# Reading an antibody interface on ribosomal protein uL29

Let us begin with a histidine, the only aromatic residue in a site made of helices and loops. It belongs to our target, large ribosomal subunit protein uL29 from the Bacteroidota/Chlorobiota group, and our binder was an antibody Fv. Every structure and binding outcome here was predicted by computer, and none was measured.

The target sequence: MKAHEIRQLTVEEIKKRIQDEEVNRGHLKFQLATRQLASPILVRASRRNIARLKTILNEKLSQENLKIENKGI

The starting design: VH: QVQLVQSGAEVKKPGASVKVSCKASGYTSIYALISWVRQAPGQGIEWMGWIVPIYDVTNYAQKVQGRVTMTTDRSTSTAYMDLRSLRSDDTAVYYCARQDGFGFYSGDPDYNREVWGQGTTVTVSS VL: DVVMTQSPLSLPVTLGQPASISCRSSQSLDSLNGISSLNWFQQRPGQSPRRLIYKASNRDSGVPDRFSGSGSGTDFTLKISRVEAEDVGFYYCMQERKLPFTFGGGTKVEIK

Backbone model:
């Protein structure tokens, strides 16, 4: 997924996406290790997608904390 | 249940392009692999390529490399196959096939389904 | 490319009798843990292909148990224990071990 697509998701949607992607990566790594996976690039692509999801999650959590601090005393 | 509906039949002249659509309806996973194959009249099945939409990874058969582009639109759950510089030997029925739950074990029946579109006849005539 | 060779090309059968289709690959389709990346497809007249068997021996959901797959390495077999009228059509093997994925030439099953 592209960064702009991920930013359209809520925090909870991104957390769910990370969980699903971690499960999928585990399956891809197993298939690669047993030589079932015809396209090894998919493991790297999954890893990059997880990193992107986590980066944008942290951005959104930081923005929420900043909004709370600005409203509260 | 997922169903795949493809765009209608097309008649083209040599040198033109065709873009076949493949729309998924019903529950779909973002972990899909979408394959495209074709079948010339009275012939067997030829693999053209696949796309993994979540990672934007494609792989094309050498025979069509450079002439084919496979894309998806996630907002409409539609896959596209664009074949350019058409020749008479591109005349075929074009099929899309979707495997949901890409990456999961094949032993899970909910995540190892394969469904096919109804086919799109493309005729290239001079 | 991995070449897939099917035999026979045409298979006339009597209703209720068994049928057997052979598929041979130019390279081993086996993984390190013994999984064979070989699928079998059925295409009834005028219809899209349908997967019957994946990983050499696993039936897809909704596929009758009269269909069975066996084999490993380079030699694979699809069996129909008792042929029914609805089994008429073409059958294809396909390998998913190496890109590009490749199909066998097909076997036509028809009733005598």
């Amino acid at each position: 997924m592209k960064a702009h697509e991920i930013r359209q998701l809520t925090v909870e949607e991104i957390k769910k996406r990370i969980q699903d992607e971690e499960v999928n990566r585990g399956h891809l790594k197993f298939q690669l290790a047993t030589r079932q996976l015809a396209s090894p690039i998919l493991v790297r692509a999954s890893r990059r997608n997880i990193a992107r999801l986590k980066t944008i999650l942290n951005e959104k959590l930081s923005q929420e904390n900043l909004k709370i601090e600005n409203k509260g005393i | 249940q997922v169903q795949l509906v493809q765009s209608g039949a097309e008649v083209k002249k040599p040198g033109a392009s065709v873009k076949v659509s493949c729309k998924a309806s019903g529950y779909t996973s973002i972990y899909a692999l979408i394959s495209w194959v074709r079948q010339a009249p009275g012939q067997g099945i030829e693999w053209m390529g696949w796309i993994v939409p979540i990672y934007d990874v494609t792989n094309y058969a050498q025979k069509v490399q450079g002439r084919v582009t496979m894309t998806t639109d996630r907002s409409t759950s539609t896959a596209y196959m664009d074949l350019r510089s058409l020749r008479s030997d591109d005349t075929a029925v074009y099929y899309c096939a979707r495997q949901d739950g890409f990456g999961f074990y094949s032993g899970d029946p909910d995540y190892n389904r394969e469904v096919w579109g109804q086919g799109t006849t493309v005729t290239v005539s001079s | 490319d991995v070449v897939m060779t099917q035999s026979p090309l045409s298979l006339p059968v009597t209703l209720g009798q068994p049928a057997s289709i052979s598929c041979r690959s130019s390279q081993s389709l086996d993984s390190l843990n013994g999984i064979s990346s070989l699928n079998w497809f059925q295409q009834r007249p005028g219809q899209s292909p349908r997967r019957l068997i994946y990983k050499a021996s696993n039936r897809d959901s909704g596929v009758p148990d009269r269909f069975s797959g066996s084999g490993s390495g380079t030699d694979f077999t699809l069996k129909i224990s008792r042929v029914e009228a609805e089994d008429v059509g073409f059958y294809y093997c396909m390998q998913e071990r190496k890109l590009p994925f490749t199909f066998g030439g097909g076997t036509k099953v028809e009733i005598k």

Numbering runs sequentially along each chain. Antibody residues carry the label VH or VL, and unlabelled numbered residues are the target's. Each candidate was made from, and compared with, the best design so far, which we will call the parent.

## 1. VL Ser31 to Lys

The VL Ser31 to Lys variant, set against the parent, was a weaker predicted binder. Both side chains rested against Gln36 from CDR-L1, but VL Ile35 lost Gln36, VL Arg97 lost Arg35, and VH Tyr31 lost its hydrogen bond to the Glu21 backbone. Perhaps the longer side chain crowded its neighbours. Serine stayed.

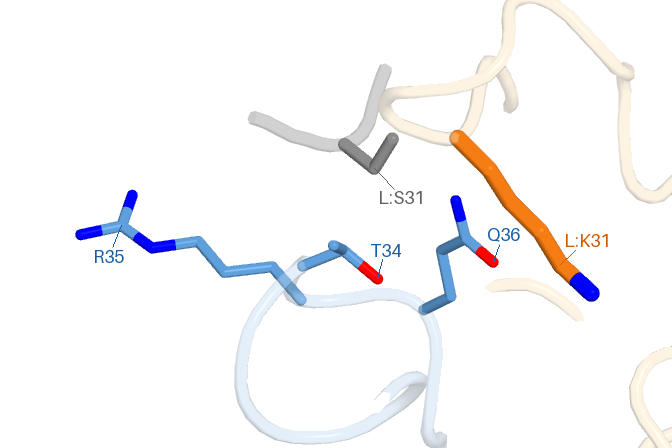
VL Ser31 to Lys beside Thr34, Arg35 and Gln36, with the old side chain gray, the new one orange and target residues blue. Here and below, any dashes link polar atoms that lie close in one sampled model; the text follows the consensus of the predictions, so the two can differ.

## 2. VH Ile54 to Val

VH Ile54 to Val was expected to leave affinity intact. This CDR-H2 position formed a backbone-to-backbone hydrogen bond with Met1 before and after, a bond that plausibly had no need of the extra carbon. The parent was kept.

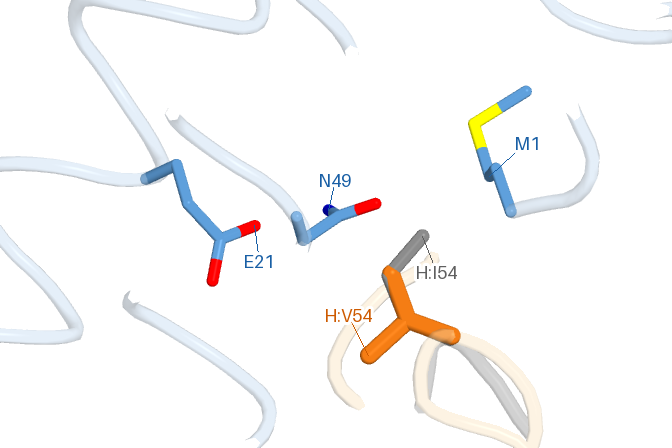
VH Ile54 to Val, with target Met1, Glu21 and Asn49.

## 3. VH Ile54 to Ser and VL Leu32 to Gln

Together, VH Ile54 to Ser and VL Leu32 to Gln hurt predicted binding and were dropped. Their backbone hydrogen bonds, to Met1 and Thr34 respectively, survived. In CDR-L1, however, glutamine lay against Thr34 alone, where leucine had also covered Arg35. That loss may have mattered, though either polar substitution could have been responsible.

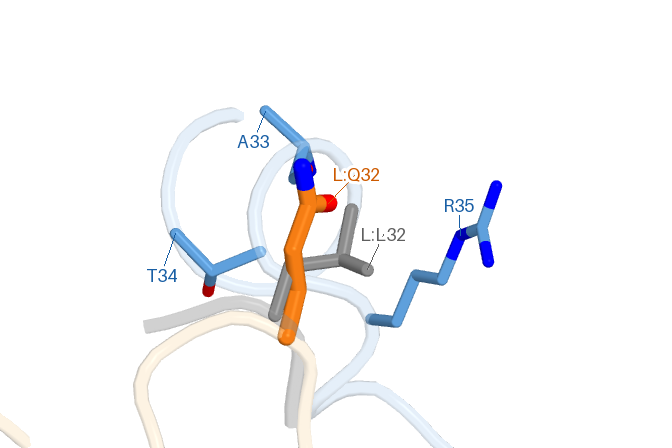
VL Leu32 to Gln, with target Ala33, Thr34 and Arg35.

## 4. VH Phe104 to Met

For VH Phe104 to Met, the computed strength of binding persisted. The CDR-H3 ring had leaned on Val23 and His27, whereas methionine met Asn24, and VH Tyr31 lost its bond to the Glu21 backbone. A flexible hydrophobic side chain apparently found a comparable fit. Phenylalanine remained.

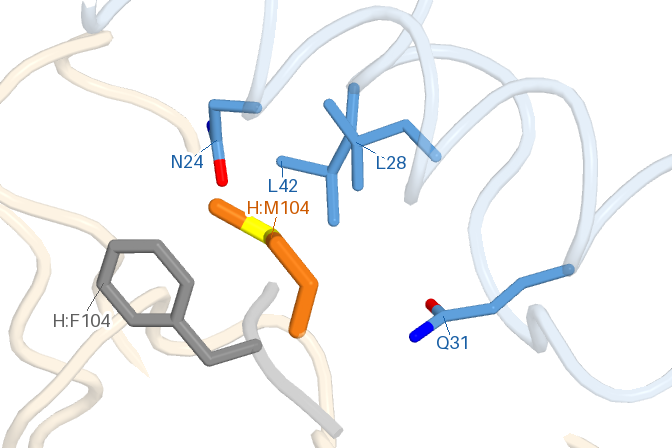
VH Phe104 to Met near target Asn24, Leu28, Gln31 and Leu42, with the old binder laid onto the new pose.

## 5. VH Tyr55 to Asn

The predicted consequence of VH Tyr55 to Asn was a large loss of binding. From CDR-H2, tyrosine had hydrogen-bonded to Glu21, Asn24 and Ser46 while nestling against Glu21, Ala45, Ser46 and Asn49. The variant could not be placed reliably, so its contacts were unknown. Asparagine probably lacked the reach and surface to bridge those helices, and tyrosine was retained.

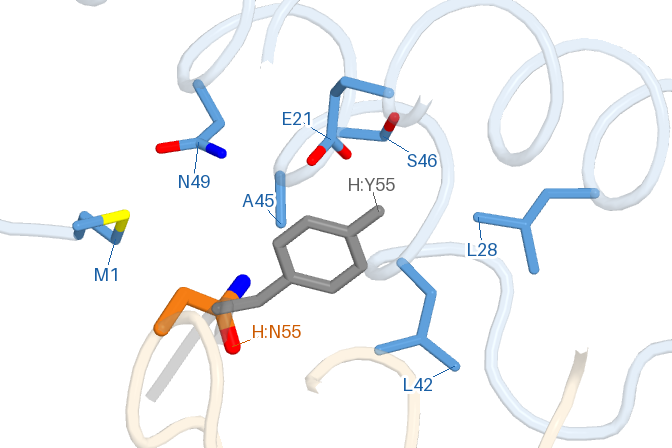
VH Tyr55 to Asn laid onto the parent's pose, near target Glu21, Ala45, Ser46 and Asn49.

## 6. VL Leu32 to Phe

In the model, VL Leu32 to Phe seemed to bind about as strongly as the parent. The ring preserved both the backbone bond to Thr34 and the packing against Thr34 and Arg35, suggesting that either hydrophobic shape would serve. Leucine stayed.

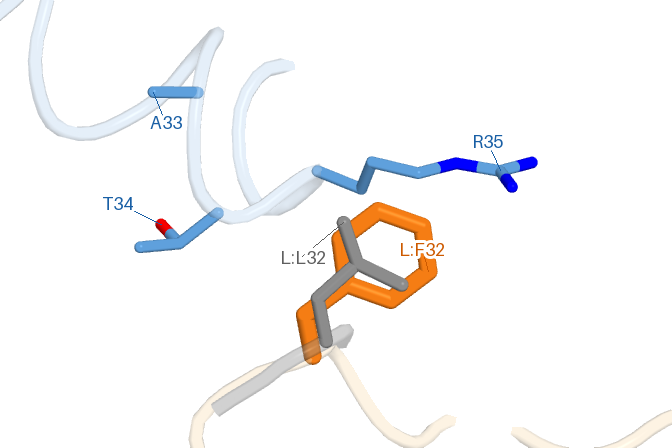
VL Leu32 to Phe, with target Ala33, Thr34 and Arg35.

## 7. VH Leu33 to Thr and VL Leu99 to Asp

The candidate carrying VH Leu33 to Thr and VL Leu99 to Asp was a weaker predicted binder, and was set aside. The VH position, in CDR-H1, had no lasting target contact in either form. In CDR-L3, leucine had covered Ala38 and Ser39, and aspartate held neither. A charge may have suited that small, uncharged patch poorly, although an indirect effect of the VH mutation remained possible.

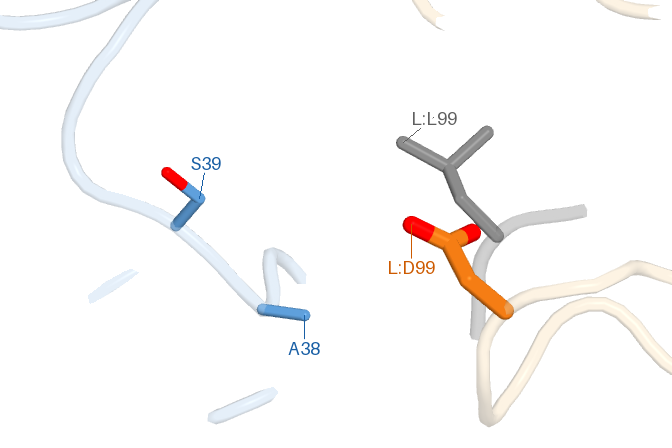
VL Leu99 to Asp, with target Ala38 and Ser39.

## 8. VH Val52 to Ile

VH Val52 to Ile was expected to lower affinity. Both residues met Leu42 from CDR-H2, but their surroundings shifted. VH Tyr55 gained Leu28 and VL Phe101 gained Leu37, while VH Trp50 lost Ser39, VL Ile35 lost Gln36 and VL Arg97 lost Arg35. An added carbon in a snug spot may have tilted the interface. Valine was kept.

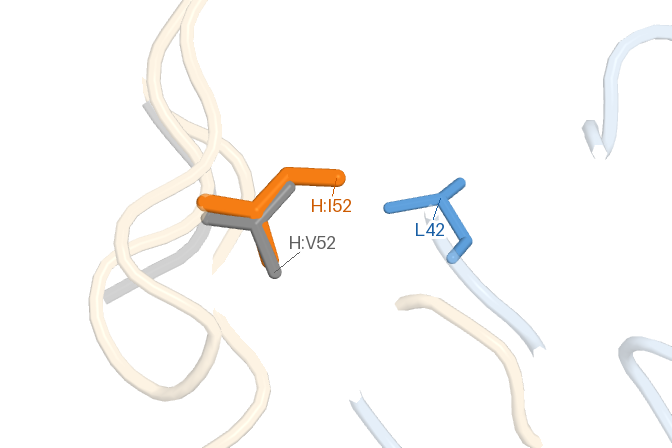
VH Val52 to Ile, with target Leu42.

## 9. VH Tyr31 to Thr and VH Gly103 to Asn

Combining VH Tyr31 to Thr with VH Gly103 to Asn hurt modelled binding. The CDR-H1 tyrosine had spanned Asp20, Glu21 and Asn24, hydrogen-bonding to the side chain and backbone of Glu21; threonine merely grazed Asn24. In CDR-H3, asparagine gave up glycine's faint contacts with Asn24, His27, Leu28 and Gln31. Losing the ring looked costly, but neither mutation was tested alone, and neither went forward.

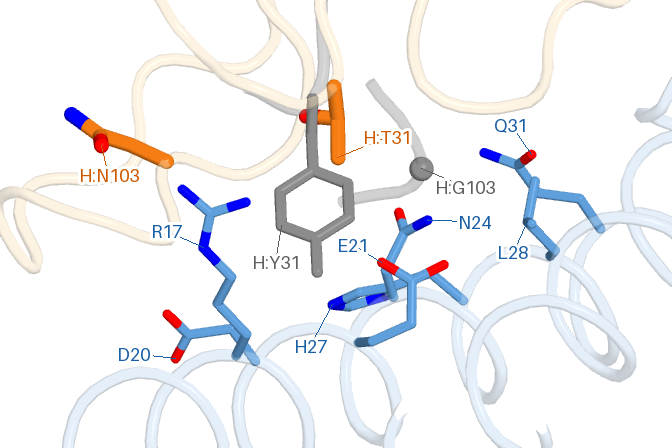
VH Tyr31 to Thr and VH Gly103 to Asn, with target Asp20, Glu21, Asn24, His27, Leu28 and Gln31.

## 10. VH Phe102 to Tyr

For VH Phe102 to Tyr, the predicted strength of binding grew, and this candidate became the parent. The CDR-H3 ring left Leu42 and only brushed Ala38, while VH Tyr105 picked up Val23. The added hydroxyl may have encouraged the loop to settle differently, but these contacts did not really explain the gain.

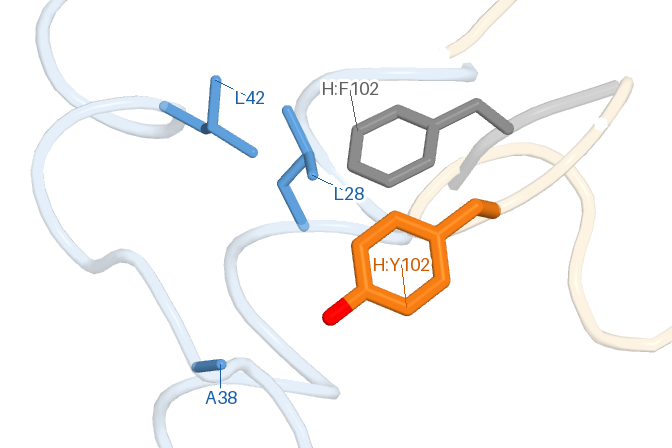
VH Phe102 to Tyr, with target Leu28, Ala38 and Leu42.

## 11. VL Ser31 to Leu

The computed consequence of VL Ser31 to Leu was a large loss of binding. Leucine still touched Gln36, but VL Asn33 lost its Thr34 contact and its hydrogen bond to Gln36, and VL Ile35 also lost Gln36. Recall the lysine here: charged and hydrophobic replacements both disturbed their neighbours, pointing to size as the likely problem. Serine stayed again.

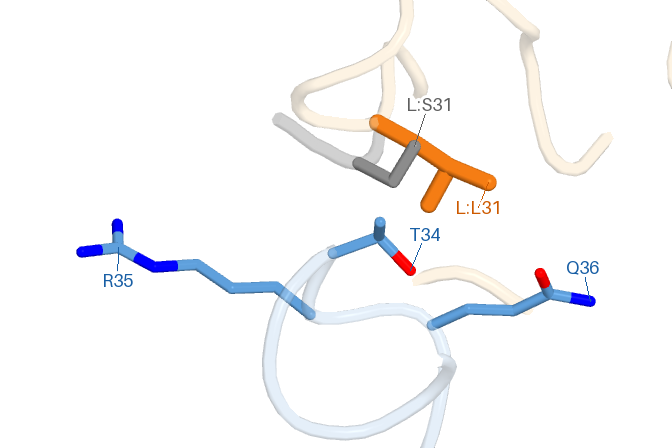
VL Ser31 to Leu, with target Thr34, Arg35 and Gln36.

## 12. VL Arg97 to Lys

VL Arg97 to Lys seemed, by prediction, to bind about as strongly as the parent. Lysine kept the hydrogen bond from CDR-L3 to the Arg35 backbone but no longer lay against that residue. A long hydrogen-bond donor was apparently sufficient. Arginine remained.

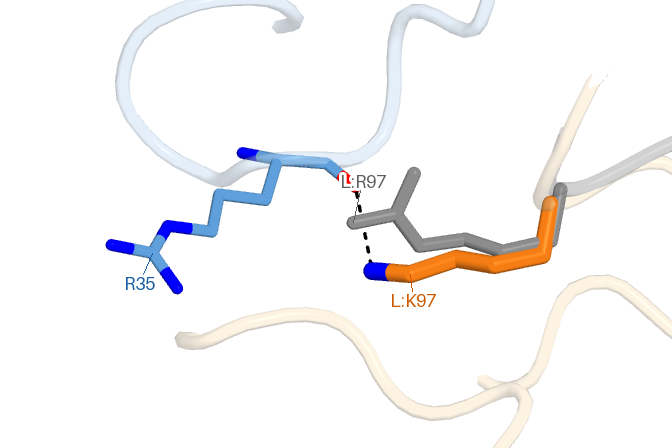
VL Arg97 to Lys, with target Arg35.

## 13. VH Phe104 to Asp and VL Asn33 to Ser

The candidate with VH Phe104 to Asp and VL Asn33 to Ser was a far weaker predicted binder, and was discarded. In this parent the phenylalanine had rested on Asn24; aspartate instead used its backbone to hydrogen-bond to His27. In CDR-L1, serine kept Thr34 but lost the bond to Gln36. VH Tyr102 gained Asn24 and Leu28, evidently without compensating. Trading a ring for a charge, shortening the asparagine, or both could have caused the damage.

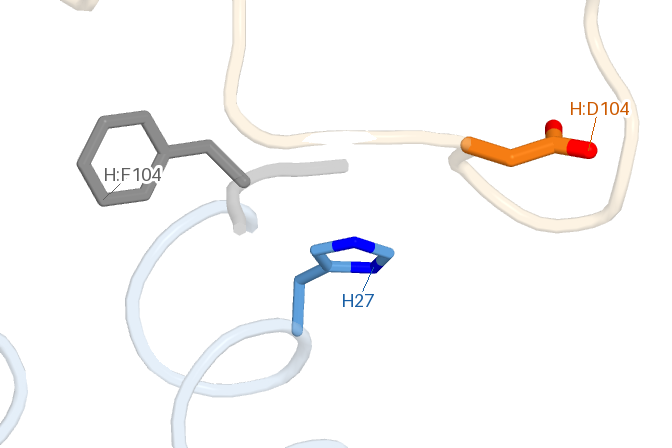
VH Phe104 to Asp near target His27, with the old binder laid onto the new pose.

## 14. VL Phe101 to Leu

VL Phe101 to Leu was expected to lower affinity. The CDR-L3 ring had sat against Ala38, whereas leucine only skimmed Leu37. VH Trp50 and VL Leu99 gained Leu37 and VH Tyr31 gained Asp20, but VH Trp50 lost Ser39, VH Tyr55 lost Asn49 and VH Tyr105 lost Val23. The ring had probably helped seat the target loop, and it was retained.

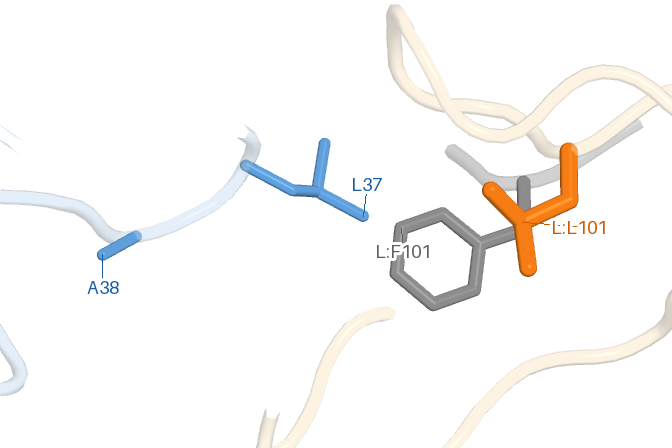
VL Phe101 to Leu, with target Leu37 and Ala38.

## 15. VH Tyr105 to Phe and VL Ile35 to Pro

Together, VH Tyr105 to Phe and VL Ile35 to Pro helped predicted binding, and both entered the parent. Without its hydroxyl, the CDR-H3 ring moved from Val23 and His27 to Leu37, a natural hydrophobic partner. Proline kept isoleucine's contact with Gln36 and may have stiffened CDR-L1, although VL Asn33 lost Thr34 and its bond to Gln36. The credit could not be divided between them.

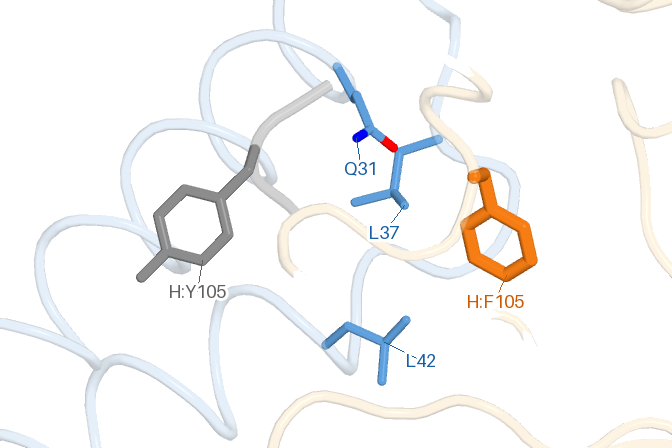
VH Tyr105 to Phe near target Gln31, Leu37 and Leu42, with the old binder laid onto the new pose.

## 16. VH Tyr102 to Asn

For VH Tyr102 to Asn, the modelled strength of binding shrank. By now the tyrosine was hydrogen-bonding to Asp20 and lying across Val23, Asn24 and our histidine, His27. Asparagine reached only Asn24, suggesting that polarity without the ring was insufficient. Tyrosine stayed.

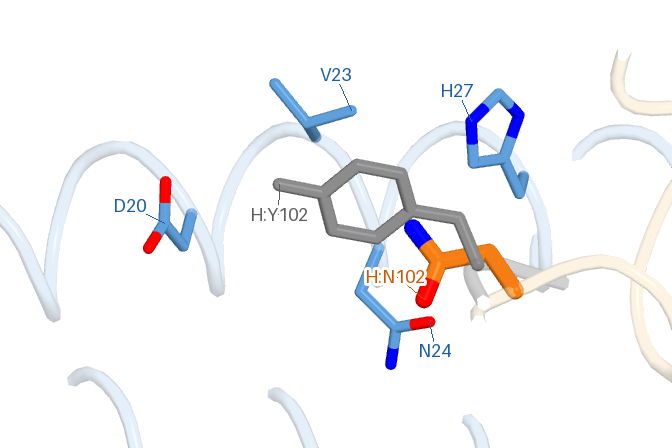
VH Tyr102 to Asn, with target Asp20, Val23, Asn24 and His27.

## What this target wants

The best design was candidate 15, carrying VH Phe102 to Tyr, VH Tyr105 to Phe and VL Ile35 to Pro. It was predicted to bind better than the start, with moderate confidence in its modelled interface.

Its sequence: VH: QVQLVQSGAEVKKPGASVKVSCKASGYTSIYALISWVRQAPGQGIEWMGWIVPIYDVTNYAQKVQGRVTMTTDRSTSTAYMDLRSLRSDDTAVYYCARQDGYGFFSGDPDYNREVWGQGTTVTVSS VL: DVVMTQSPLSLPVTLGQPASISCRSSQSLDSLNGPSSLNWFQQRPGQSPRRLIYKASNRDSGVPDRFSGSGSGTDFTLKISRVEAEDVGFYYCMQERKLPFTFGGGTKVEIK

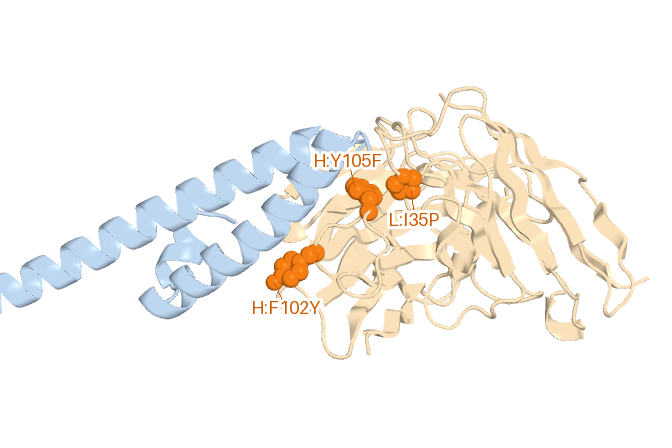
The final complex, target pale blue and binder pale orange, with side chains that differ from the start as orange spheres.

So what should we take away? Along the helices, the predictions favored tyrosines, which can pack and hydrogen-bond at once: VH Tyr55 between Glu21 and Ser46, VH Tyr102 from Asp20 to His27 and, on less direct evidence, VH Tyr31 at Glu21.

Around the target's loop they favored hydrophobic side chains: VL Phe101 on Ala38, leucine or phenylalanine at VL 32 and, judging from paired mutations only, VL Leu99 and the combination of VH Phe105 with VL Pro35. They allowed isoleucine or valine at VH 54, phenylalanine or methionine at VH 104, and arginine or lysine at VL 97.

They argued against enlarging VL Ser31 or VH Val52, against replacing the helix-facing tyrosines with short polar residues and, more tentatively, against putting aspartate where a hydrophobic side chain had met the target.